The starting design is a 75-residue helical minibinder that lays its second and third helices against a kinase from Actinomycetes. No binding measurements underlie this account; the structures and outcomes are all predictions.

Target sequence: MTGTIVALYGPPASGKDTITSELSKVDQQFRLFQRIKAGSGRQDGYRMVSPAQLDDLHNAGDIIWENTRYNARYAIDRSGLESATKSSVPVVHVGQPQAIAAMKDALTAQRVIVVELYYDRREAVERIAGRGDEDLEARLAAWDETPRLLTAHLRIDTSQVPPQLAAIQIVEALTQISHG

Starting binder sequence: SEEEAVAEMKRLVRRWARENGVEDEAEDYIPHLIPYFLFLMAYRDDSVEEITRELFEAAFDFNREKRRRRGGRRR

Structure prediction before any mutation:
């Protein structure tokens, strides 16, 4: 799977972290891509930078995509992804369709495999509340702003598929697309 | 052989379902798990027991959580 990137797309609480962990257990080549983050909140799984450092990366033309959520800036850098694809299959967590388009446009030598995670909005309050009350309104808004994708290589209903089995589906799909 | 591996997988699932008080669910698990089992047997260098345990625990934990949320049996 050399030169392959997995874009793992879904709303808050769709299982992106758990499925990424399970992917690494199925095949250690799969690794979370640590996005660049500037701001408050969780630091685990990110490359933390100052706002000024992030601005410098923008000025250097290294930022493929940036979004703001939960009082923090999140960025995907070209150099980071290019480097990650040399030694692994980076798993990039995304919540906007435009981030996927930006990666495909910027990374023409790599293959971006799009996996959409979805679940019914009626489950969103329960799932998101279990992660912290202070984030509920912001995460519900983020859920509402995460549309279904027009196209994807694989779509997984996380209300029906355990994360361990979802990871197996992803690995199988990638082996079939790469074929081999 | 593949047939022997699947037969052993079925025996393990049935045994563990009985041990966990979900004996009647084993026949629901098995058809859903076979494709995953066959893929992992080909993809990884793990034993039938190791692969089957991972798949059974995934299904068992998932179904148990869904039953708790819905206040009873889901099936």
């Amino acid at each position: 799977m050399t030169g392959t990137i997995v874009a793992l797309y879904g709303p808050p609480a769709s299982g992106k972290d758990t499925i990424t962990s399970e992917l690494s257990k199925v095949d250690q080549q799969f690794r979370l891509f640590q996005r660049i983050k500037a701001g408050s909140g969780r630091q685990d799984g990110y490359r933390m930078v100052s706002p000024a450092q992030l601005d410098d990366l923008h000025n250097a033309g290294d930022i493929i995509w940036e979004n703001t959520r939960y009082n923090a800036r999140y960025a995907i850098d070209r150099s980071g992804l290019e480097s990650a694809t040399k030694s692994s299959v980076p798993v990039v967590h995304v919540g906007q369709p435009q981030a996927i388009a930006a990666m495909k446009d910027a990374l023409t030598a790599q293959r971006v495999i799009v996996v959409e995670l979805y679940y019914d909005r009626r489950e969103a309050v329960e799932r998101i509340a279990g992660r912290g009350d202070e984030d509920l309104e912001a995460r519900l808004a983020a859920w509402d702003e995460t549309p279904r994708l027009l196209t994807a290589h694989l779509r997984i209903d996380t209300s029906q598929v355990p994360p361990q089995l979802a990871a197996i589906q992803i690995v199988e799909a990638l082996t079939q697309i790469s074929h081999g | 052989s593949e047939e022997e591996a699947v037969a052993e997988m079925k025996r393990l699932v049935r045994r563990w379902a009985r041990e966990n008080g979900v004996e009647d669910e084993a026949e629901d698990y098995i058809p859903h798990l076979i494709p995953y089992f066959l893929f992992l047997m080909a993809y990884r260098d793990d034993s039938v027991e190791e692969i089957t345990r991972e798949l059974f625990e995934a299904a068992f934990d998932f179904n148990r959580e869904k039953r708790r949320r819905r206040g009873g049996r889901r099936r």

The binder's second helix covers a largely hydrophobic helical face of the target. Binder Tyr36 lies against target Leu165, Ile168 and Gln169, and hydrogen-bonds to the last of these. Binder Phe39 meets target Ile168, Val171 and Glu172, and binder Leu40 shares the same isoleucine. Binder Tyr43 rests on target Val171 and Thr175 while hydrogen-bonding to target Asp27.

On the third helix, binder Ala58 sits against target Gln164 and Leu165, and binder Phe62 covers the target loop at Gln160, Val161 and Pro162. Binder Lys66 hydrogen-bonds to the backbone of target Ser159. Binder Arg69 forms a salt bridge with target Glu126 but also approaches the positive charge of target Arg127. This design is the first lead, and each variant mutates whichever binder leads at the time.

## Variant 1: F62V+R69M

With F62V+R69M, the modelled interaction gets much weaker. The variant cannot be placed reliably, so any explanation rests on the old contacts. Valine is probably too short to cover the target's Gln160 to Pro162 as phenylalanine does, and methionine cannot form a salt bridge with target Glu126. Either loss could matter.

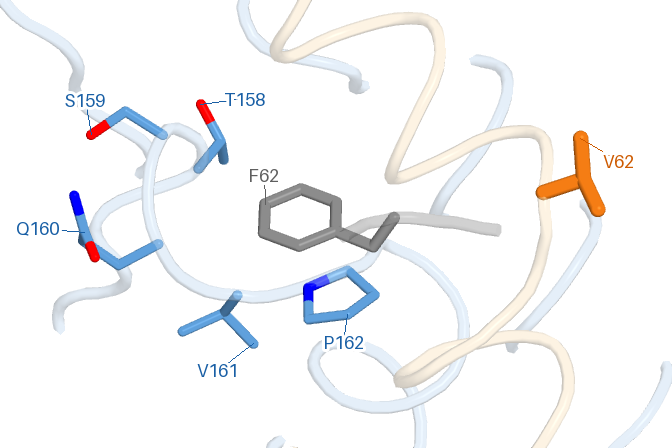
F62V laid onto the starting pose beside target Thr158 to Pro162, with the old side chain gray, the new one orange and target residues blue. Only one of the repeated predictions is pictured each time, with dashes for its possible hydrogen bonds; some don't hold up in repeat predictions, and the text doesn't count them.

## Variant 2: Y36F+K66R

Y36F+K66R weakens the modelled interaction sharply. Binder Phe36 still lies against target Leu165, Ile168 and Gln169, but has no hydroxyl to bond with the glutamine. Binder Arg66 only grazes target Ser159, losing the lysine's backbone hydrogen bond. Although binder Phe39 gains contact with target Thr175, the result suggests that at least one of the two polar links is valuable.

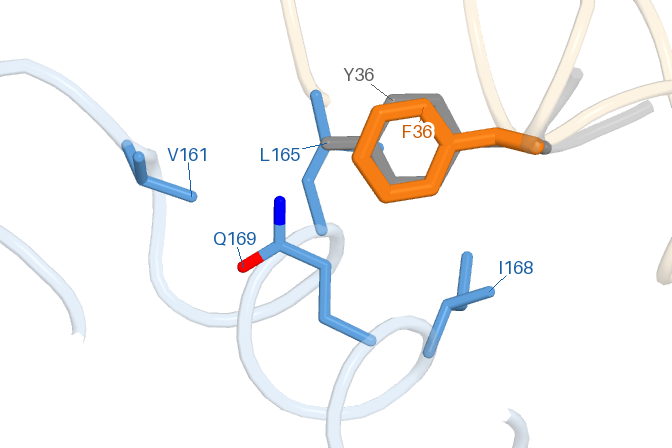
Y36F with target Val161, Leu165, Ile168 and Gln169.

## Variant 3: F39I+R44H

The pair F39I+R44H gives a far weaker modelled interaction, and no dependable binding position emerges. In the current lead, binder Phe39 spans target Ile168, Val171 and Glu172, whereas Arg44, in a binder loop, only brushes target Lys25 and Val26. Losing the broad ring seems the likelier cause, though the mutations are not tested separately.

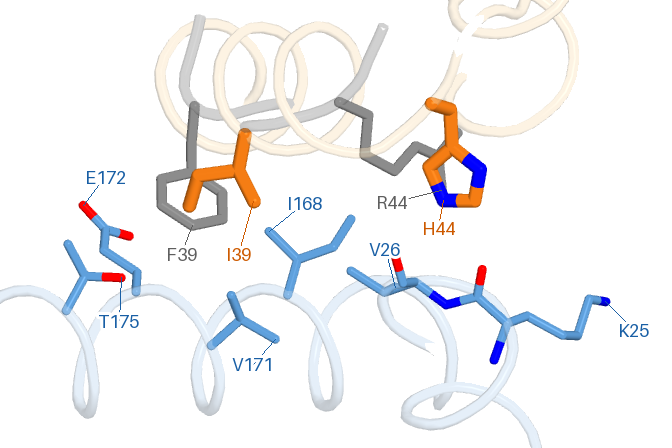
F39I+R44H with target Lys25, Val26, Ile168, Val171, Glu172 and Thr175.

## Variant 4: F39D+F62V

When F39D+F62V is introduced, the modelled interaction becomes much weaker. Both contacting helices lose an aromatic ring, and the binder's placement is uncertain. In the old arrangement, aspartate would bring a negative charge against target Ile168 and Val171 and close to the acidic Glu172, a plausible penalty on top of the lost packing.

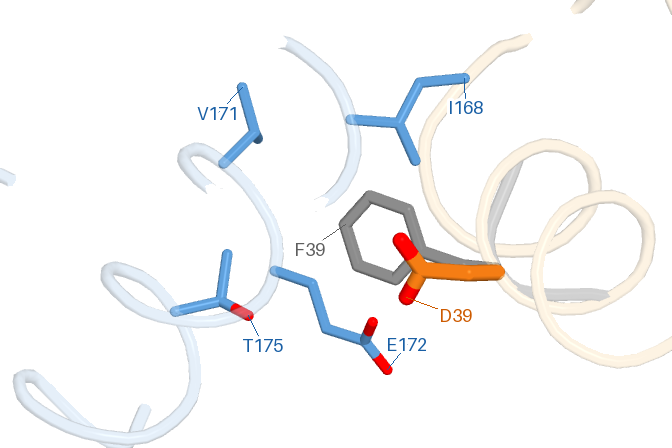
F39D superimposed on the starting pose, with target Ile168, Val171, Glu172 and Thr175.

## Variant 5: L55F+F62E

L55F+F62E leaves the modelled interaction far weaker, with no trustworthy arrangement to inspect. Binder Leu55, on the third helix, originally makes only glancing contact with target Leu165 and Ile168, and a larger ring may not fit there. Glutamate at binder position 62 favors water and is probably a poor cover for target Val161 and Pro162.

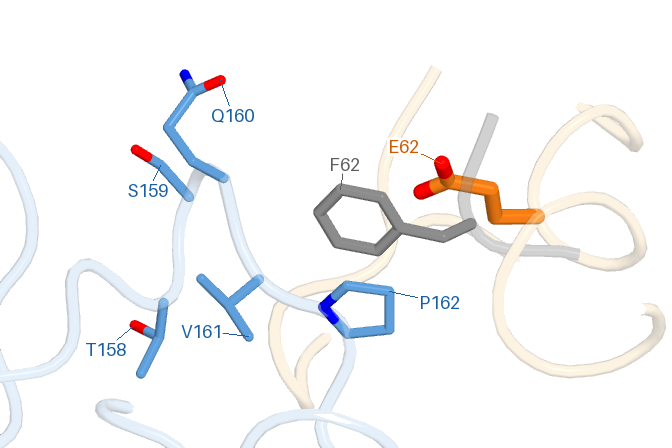
F62E overlaid on the starting pose, beside target Thr158 to Pro162.

## Variant 6: R44Q+F62G

Under R44Q+F62G, the modelled interaction weakens greatly, and the binder finds no clear seat. Glutamine replaces an arginine that hardly reaches target Lys25 and Val26. Glycine is the more drastic change, since it removes the side chain covering the target loop around Pro162 and may also loosen the binder's third helix.

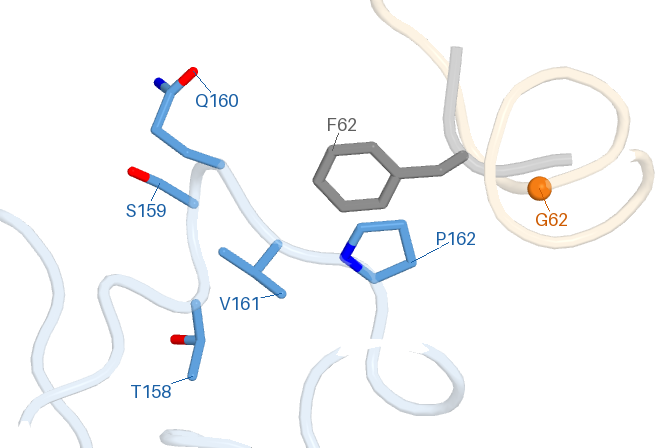
F62G placed on the starting pose, with target Thr158 to Pro162.

## Variant 7: H32R+E54F

With H32R+E54F, the modelled interaction gets stronger, and this variant becomes the current lead. Binder position 32, on the second helix, has no persistent target contact before or after. On the third helix, Phe54 now rests against target Gln164, where the glutamate had no stable partner. Binder Arg44 also gains a hydrogen bond to the backbone of target Val26. The added ring plausibly widens the interface, but its effect is not isolated, and both mutations are carried forward.

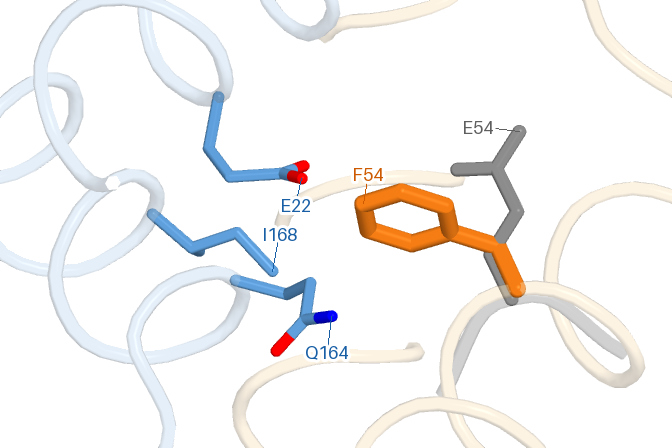
E54F with target Glu22, Gln164 and Ile168.

## Variant 8: L33Q+F54L

L33Q+F54L makes the modelled interaction much weaker than that of the current lead. Binder Leu33, on the second helix, lies against target Leu165, a contact that the polar glutamine does not hold. Leucine at binder position 54 likewise loses target Gln164. A new hydrogen bond from binder Arg44 to the backbone of target Lys25 apparently cannot offset the lost packing.

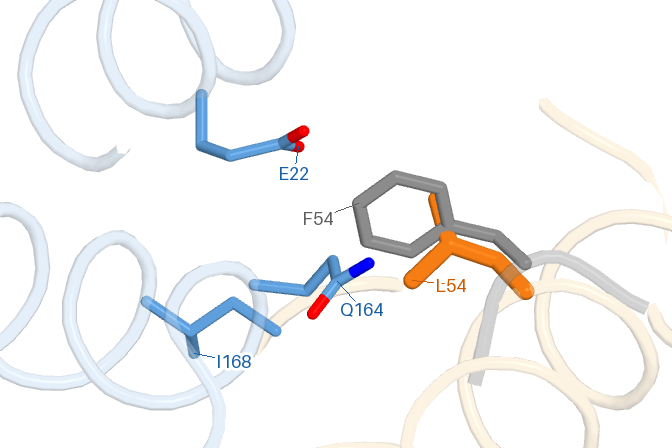
F54L near target Glu22, Gln164 and Ile168.

## Variant 9: R44Q+F62T

For R44Q+F62T, the modelled interaction is far weaker. Binder Gln44 preserves the hydrogen bond to the backbone of target Val26. Binder Thr62, however, merely skims target Pro162, whereas the current lead's phenylalanine covers the loop from Ser159 to Pro162. This points to the missing ring as the main cost, even though binder Phe54 gains target Ile168 and binder Arg69 is no longer close to target Arg127.

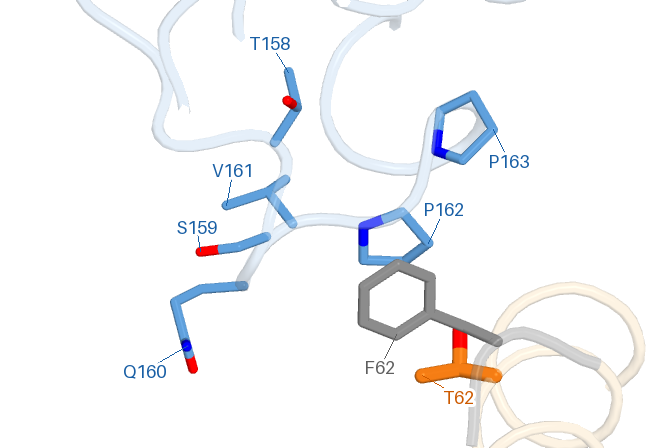
F62T beside target Thr158 to Pro163.

## Variant 10: F39I+F62Y

F39I+F62Y produces a large weakening of the modelled interaction. Binder Ile39 keeps target Ile168 and Glu172 but loses Val171. Binder Tyr62 hydrogen-bonds to the target backbone at Thr158, Ser159 and Gln160, yet no longer packs against Ser159 or Val161. The extra hydrogen bonds do not rescue the pair, perhaps because two target valines lose hydrophobic contacts.

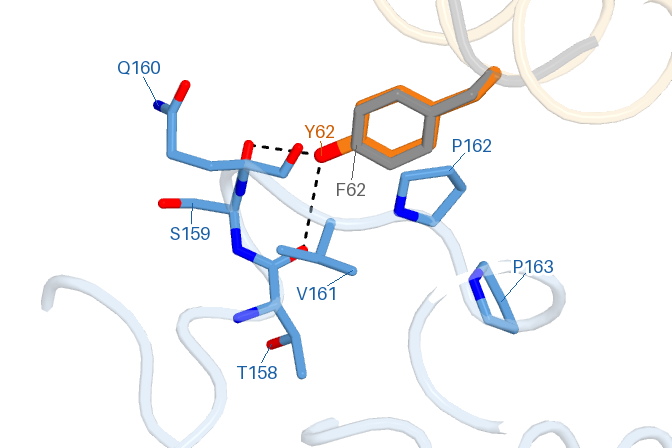
F62Y alongside target Thr158 to Pro163.

## Variant 11: F39Y+Y43W

After F39Y+Y43W, the modelled interaction is much weaker. Binder Tyr39 loses target Val171. Binder Trp43 only grazes target Thr175, giving up the tyrosine's contacts with Val26 and Val171 and its hydrogen bond to Asp27, while binder Arg44 releases target Val26. Gains elsewhere, including hydrogen bonds from binder Arg32 and Lys66 to target Gln160 and Ser159 respectively, do not compensate. This patch appears to need a particular fit, beyond aromatic character alone.

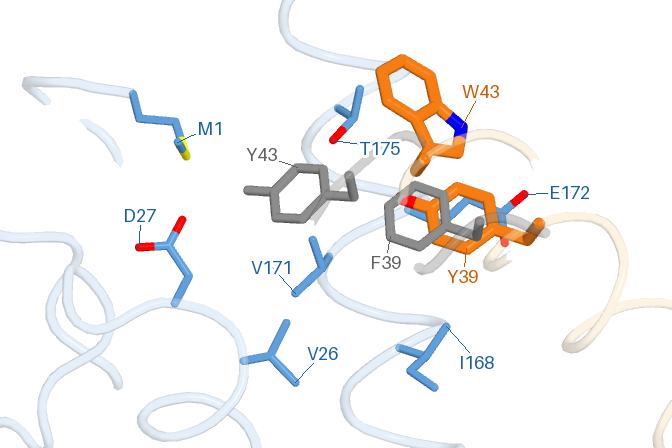
F39Y+Y43W with target residues including Val26, Asp27, Ile168, Val171 and Thr175.

## Variant 12: Y36V+F62M

Combining Y36V+F62M greatly weakens the modelled interaction and leaves the binding geometry unresolved. Valine cannot reproduce the tyrosine's hydrogen bond to target Gln169 and probably covers less of target Leu165 and Ile168. Methionine is hydrophobic, but lacks the flat face that binder Phe62 presents to the target loop.

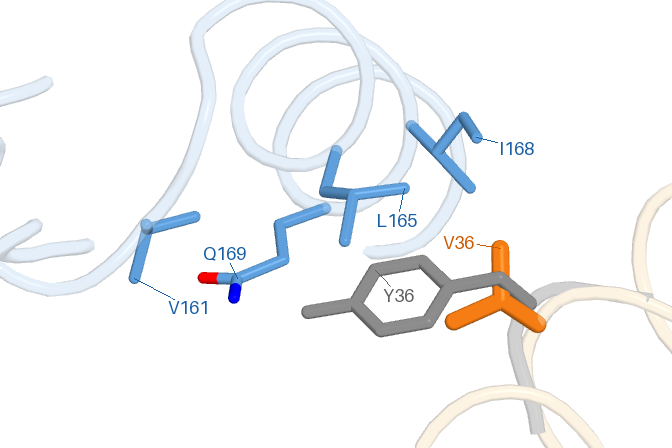
Y36V laid onto the current lead's pose, with target Val161, Leu165, Ile168 and Gln169.

## Variant 13: R44G+F54N

With R44G+F54N, the modelled interaction gets weaker. Binder Gly44 loses the hydrogen bond to the backbone of target Val26, and binder Asn54 no longer rests on target Gln164. The decline is less severe than in variants that alter binder Phe39 or Phe62, which suggests that these two contacts play a supporting role.

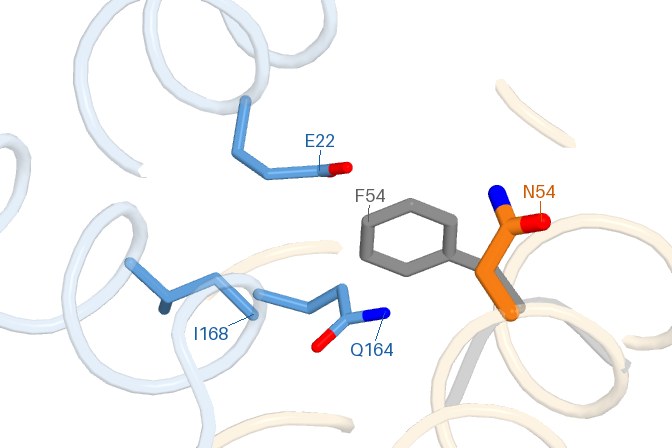
F54N with target Glu22, Gln164 and Ile168.

## Variant 14: L55V+F62M

L55V+F62M results in a far weaker modelled interaction. Binder Val55 retains only a faint contact with target Ile168, and binder Met62 holds just Pro162 of the four target loop residues previously covered. The binder shifts, bringing its Phe54 onto target Val26, while its Arg32 and Arg44 bond to the target backbone at Gln160 and Lys25 respectively. These new contacts probably reflect displacement more than a better fit.

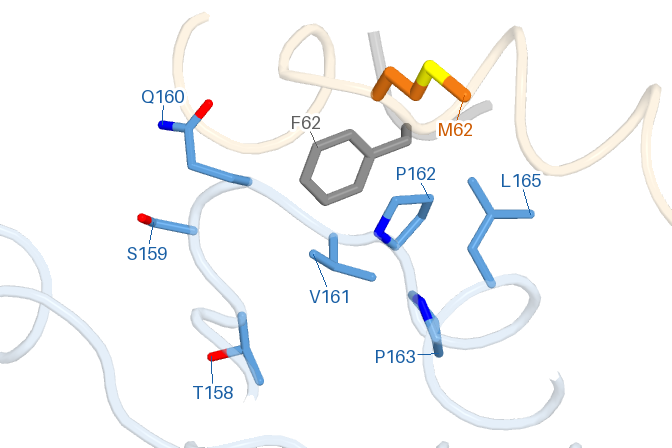
F62M with target Thr158 to Pro163 and Leu165.

## Variant 15: L55M+F62V

The mutations L55M+F62V weaken the modelled interaction severely, and the new contacts cannot be assigned with confidence. Binder Leu55 has little direct contact to lose, although it could support the fold. Valine at binder position 62 has now fared badly beside three different partner mutations, consistent with its being too small for the target loop.

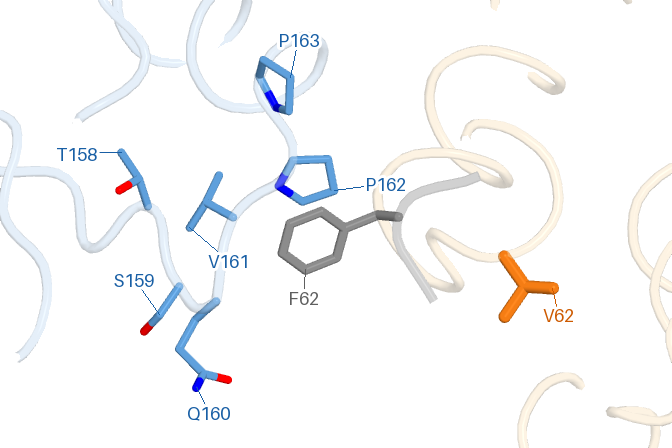
F62V superimposed on the current lead's pose, beside target Thr158 to Pro163.

## Variant 16: F39R+F54N

On introducing F39R+F54N, the modelled interaction becomes much weaker, with no reliable placement. Arginine might in principle pair with target Glu172, but its charge would also lie near target Ile168 and Val171. Because F54N accompanies a milder decline in variant 13, the replacement of binder Phe39 is probably the larger problem.

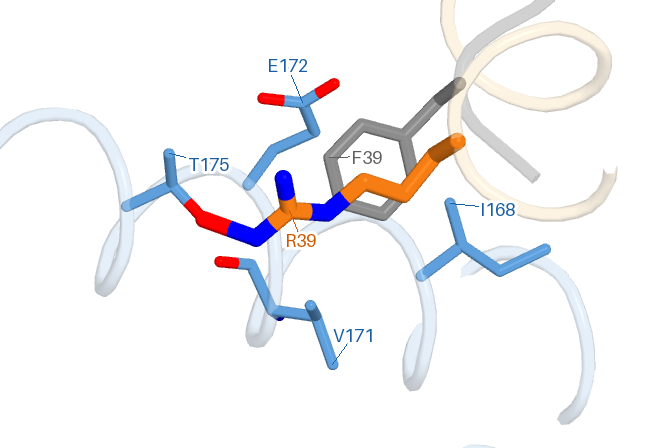
F39R with target Ile168, Val171, Glu172 and Thr175.

## Variant 17: F39D+F54Y

F39D+F54Y yields a far weaker modelled interaction and an ill-defined complex. Tyrosine keeps a ring at binder position 54 and could conceivably still meet target Gln164. As in variant 4, aspartate seems poorly suited to binder position 39, being short and charged where the target offers nonpolar side chains and an acid.

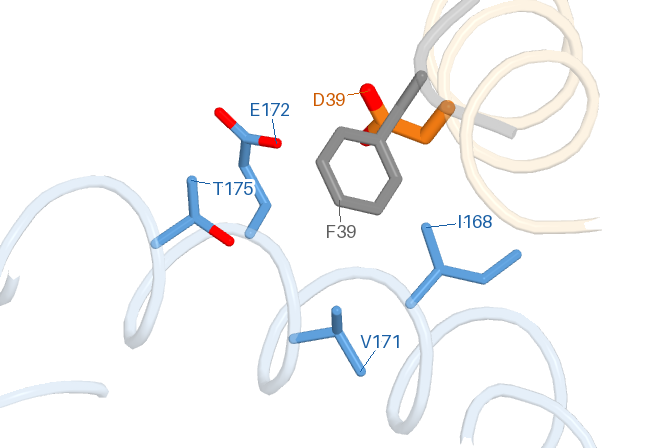
F39D near target Ile168, Val171, Glu172 and Thr175.

## Variant 18: I30V+N63D

I30V+N63D strengthens the modelled interaction, and both mutations pass into the current lead. Neither binder position 30, on the second helix, nor 63, on the third, has a lasting target contact before or after. Binder Lys66 recovers the hydrogen bond to the backbone of target Ser159 seen in the starting design. Binder Asp63, about one helical turn away, might help orient that lysine, but direct contacts do not explain the gain, and neither mutation can be credited alone.

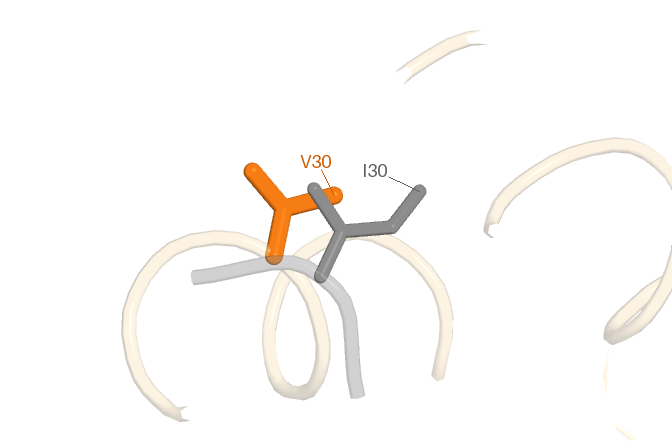
I30V in the binder, with no target residue close enough to be drawn.

## The final design and the target's preferences

The best design overall is variant 18, which carries H32R+E54F and I30V+N63D. Its modelled interaction is far stronger than that of the starting design, and its interface is predicted with confidence.

Final binder sequence: SEEEAVAEMKRLVRRWARENGVEDEAEDYVPRLIPYFLFLMAYRDDSVEEITRFLFEAAFDFDREKRRRRGGRRR

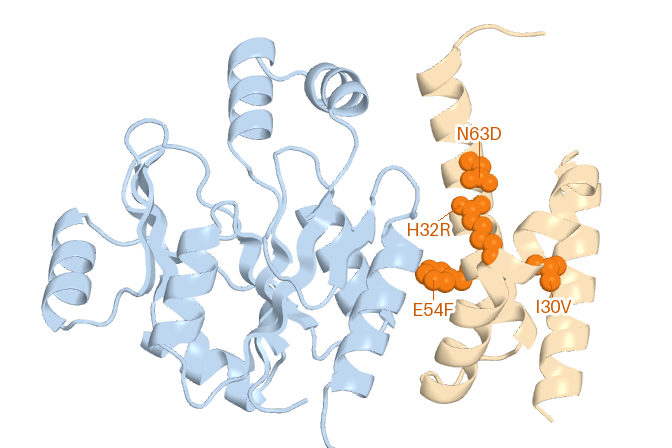
The whole final complex, with the target pale blue, the binder pale orange and side chains that differ from the start as orange spheres.

The predictions favor a binder that keeps four aromatic residues. Binder Tyr36 and Tyr43 combine ring packing with hydrogen bonds to target Gln169 and Asp27 respectively. Binder Phe39 supplies a nonpolar ring across target Ile168, Val171, Glu172 and Thr175, and binder Phe62 covers the target loop from Ser159 to Pro162. Since the mutations all come in pairs, these individual preferences are inferences, best supported at positions 39 and 62.

Around this core, the favored design places binder Leu40 on target Ile168, and binder Phe54 and the small Ala58 on target Gln164. The long hydrogen-bond donors Arg44 and Lys66 reach from the binder to the target backbone at Val26 and Ser159, with the lysine also bonding to target Gln160. The starting salt bridge from binder Arg69 is absent from the final model and appears dispensable.

The predictions argue against smaller, flexible or charged replacements for the central rings. Even exchanges between aromatic residues fare poorly in the pairs tried, and extra hydrogen bonds do not reliably make up for lost packing. They favor leaving the aromatic core intact and seeking gains at nearby positions that do not yet engage the target.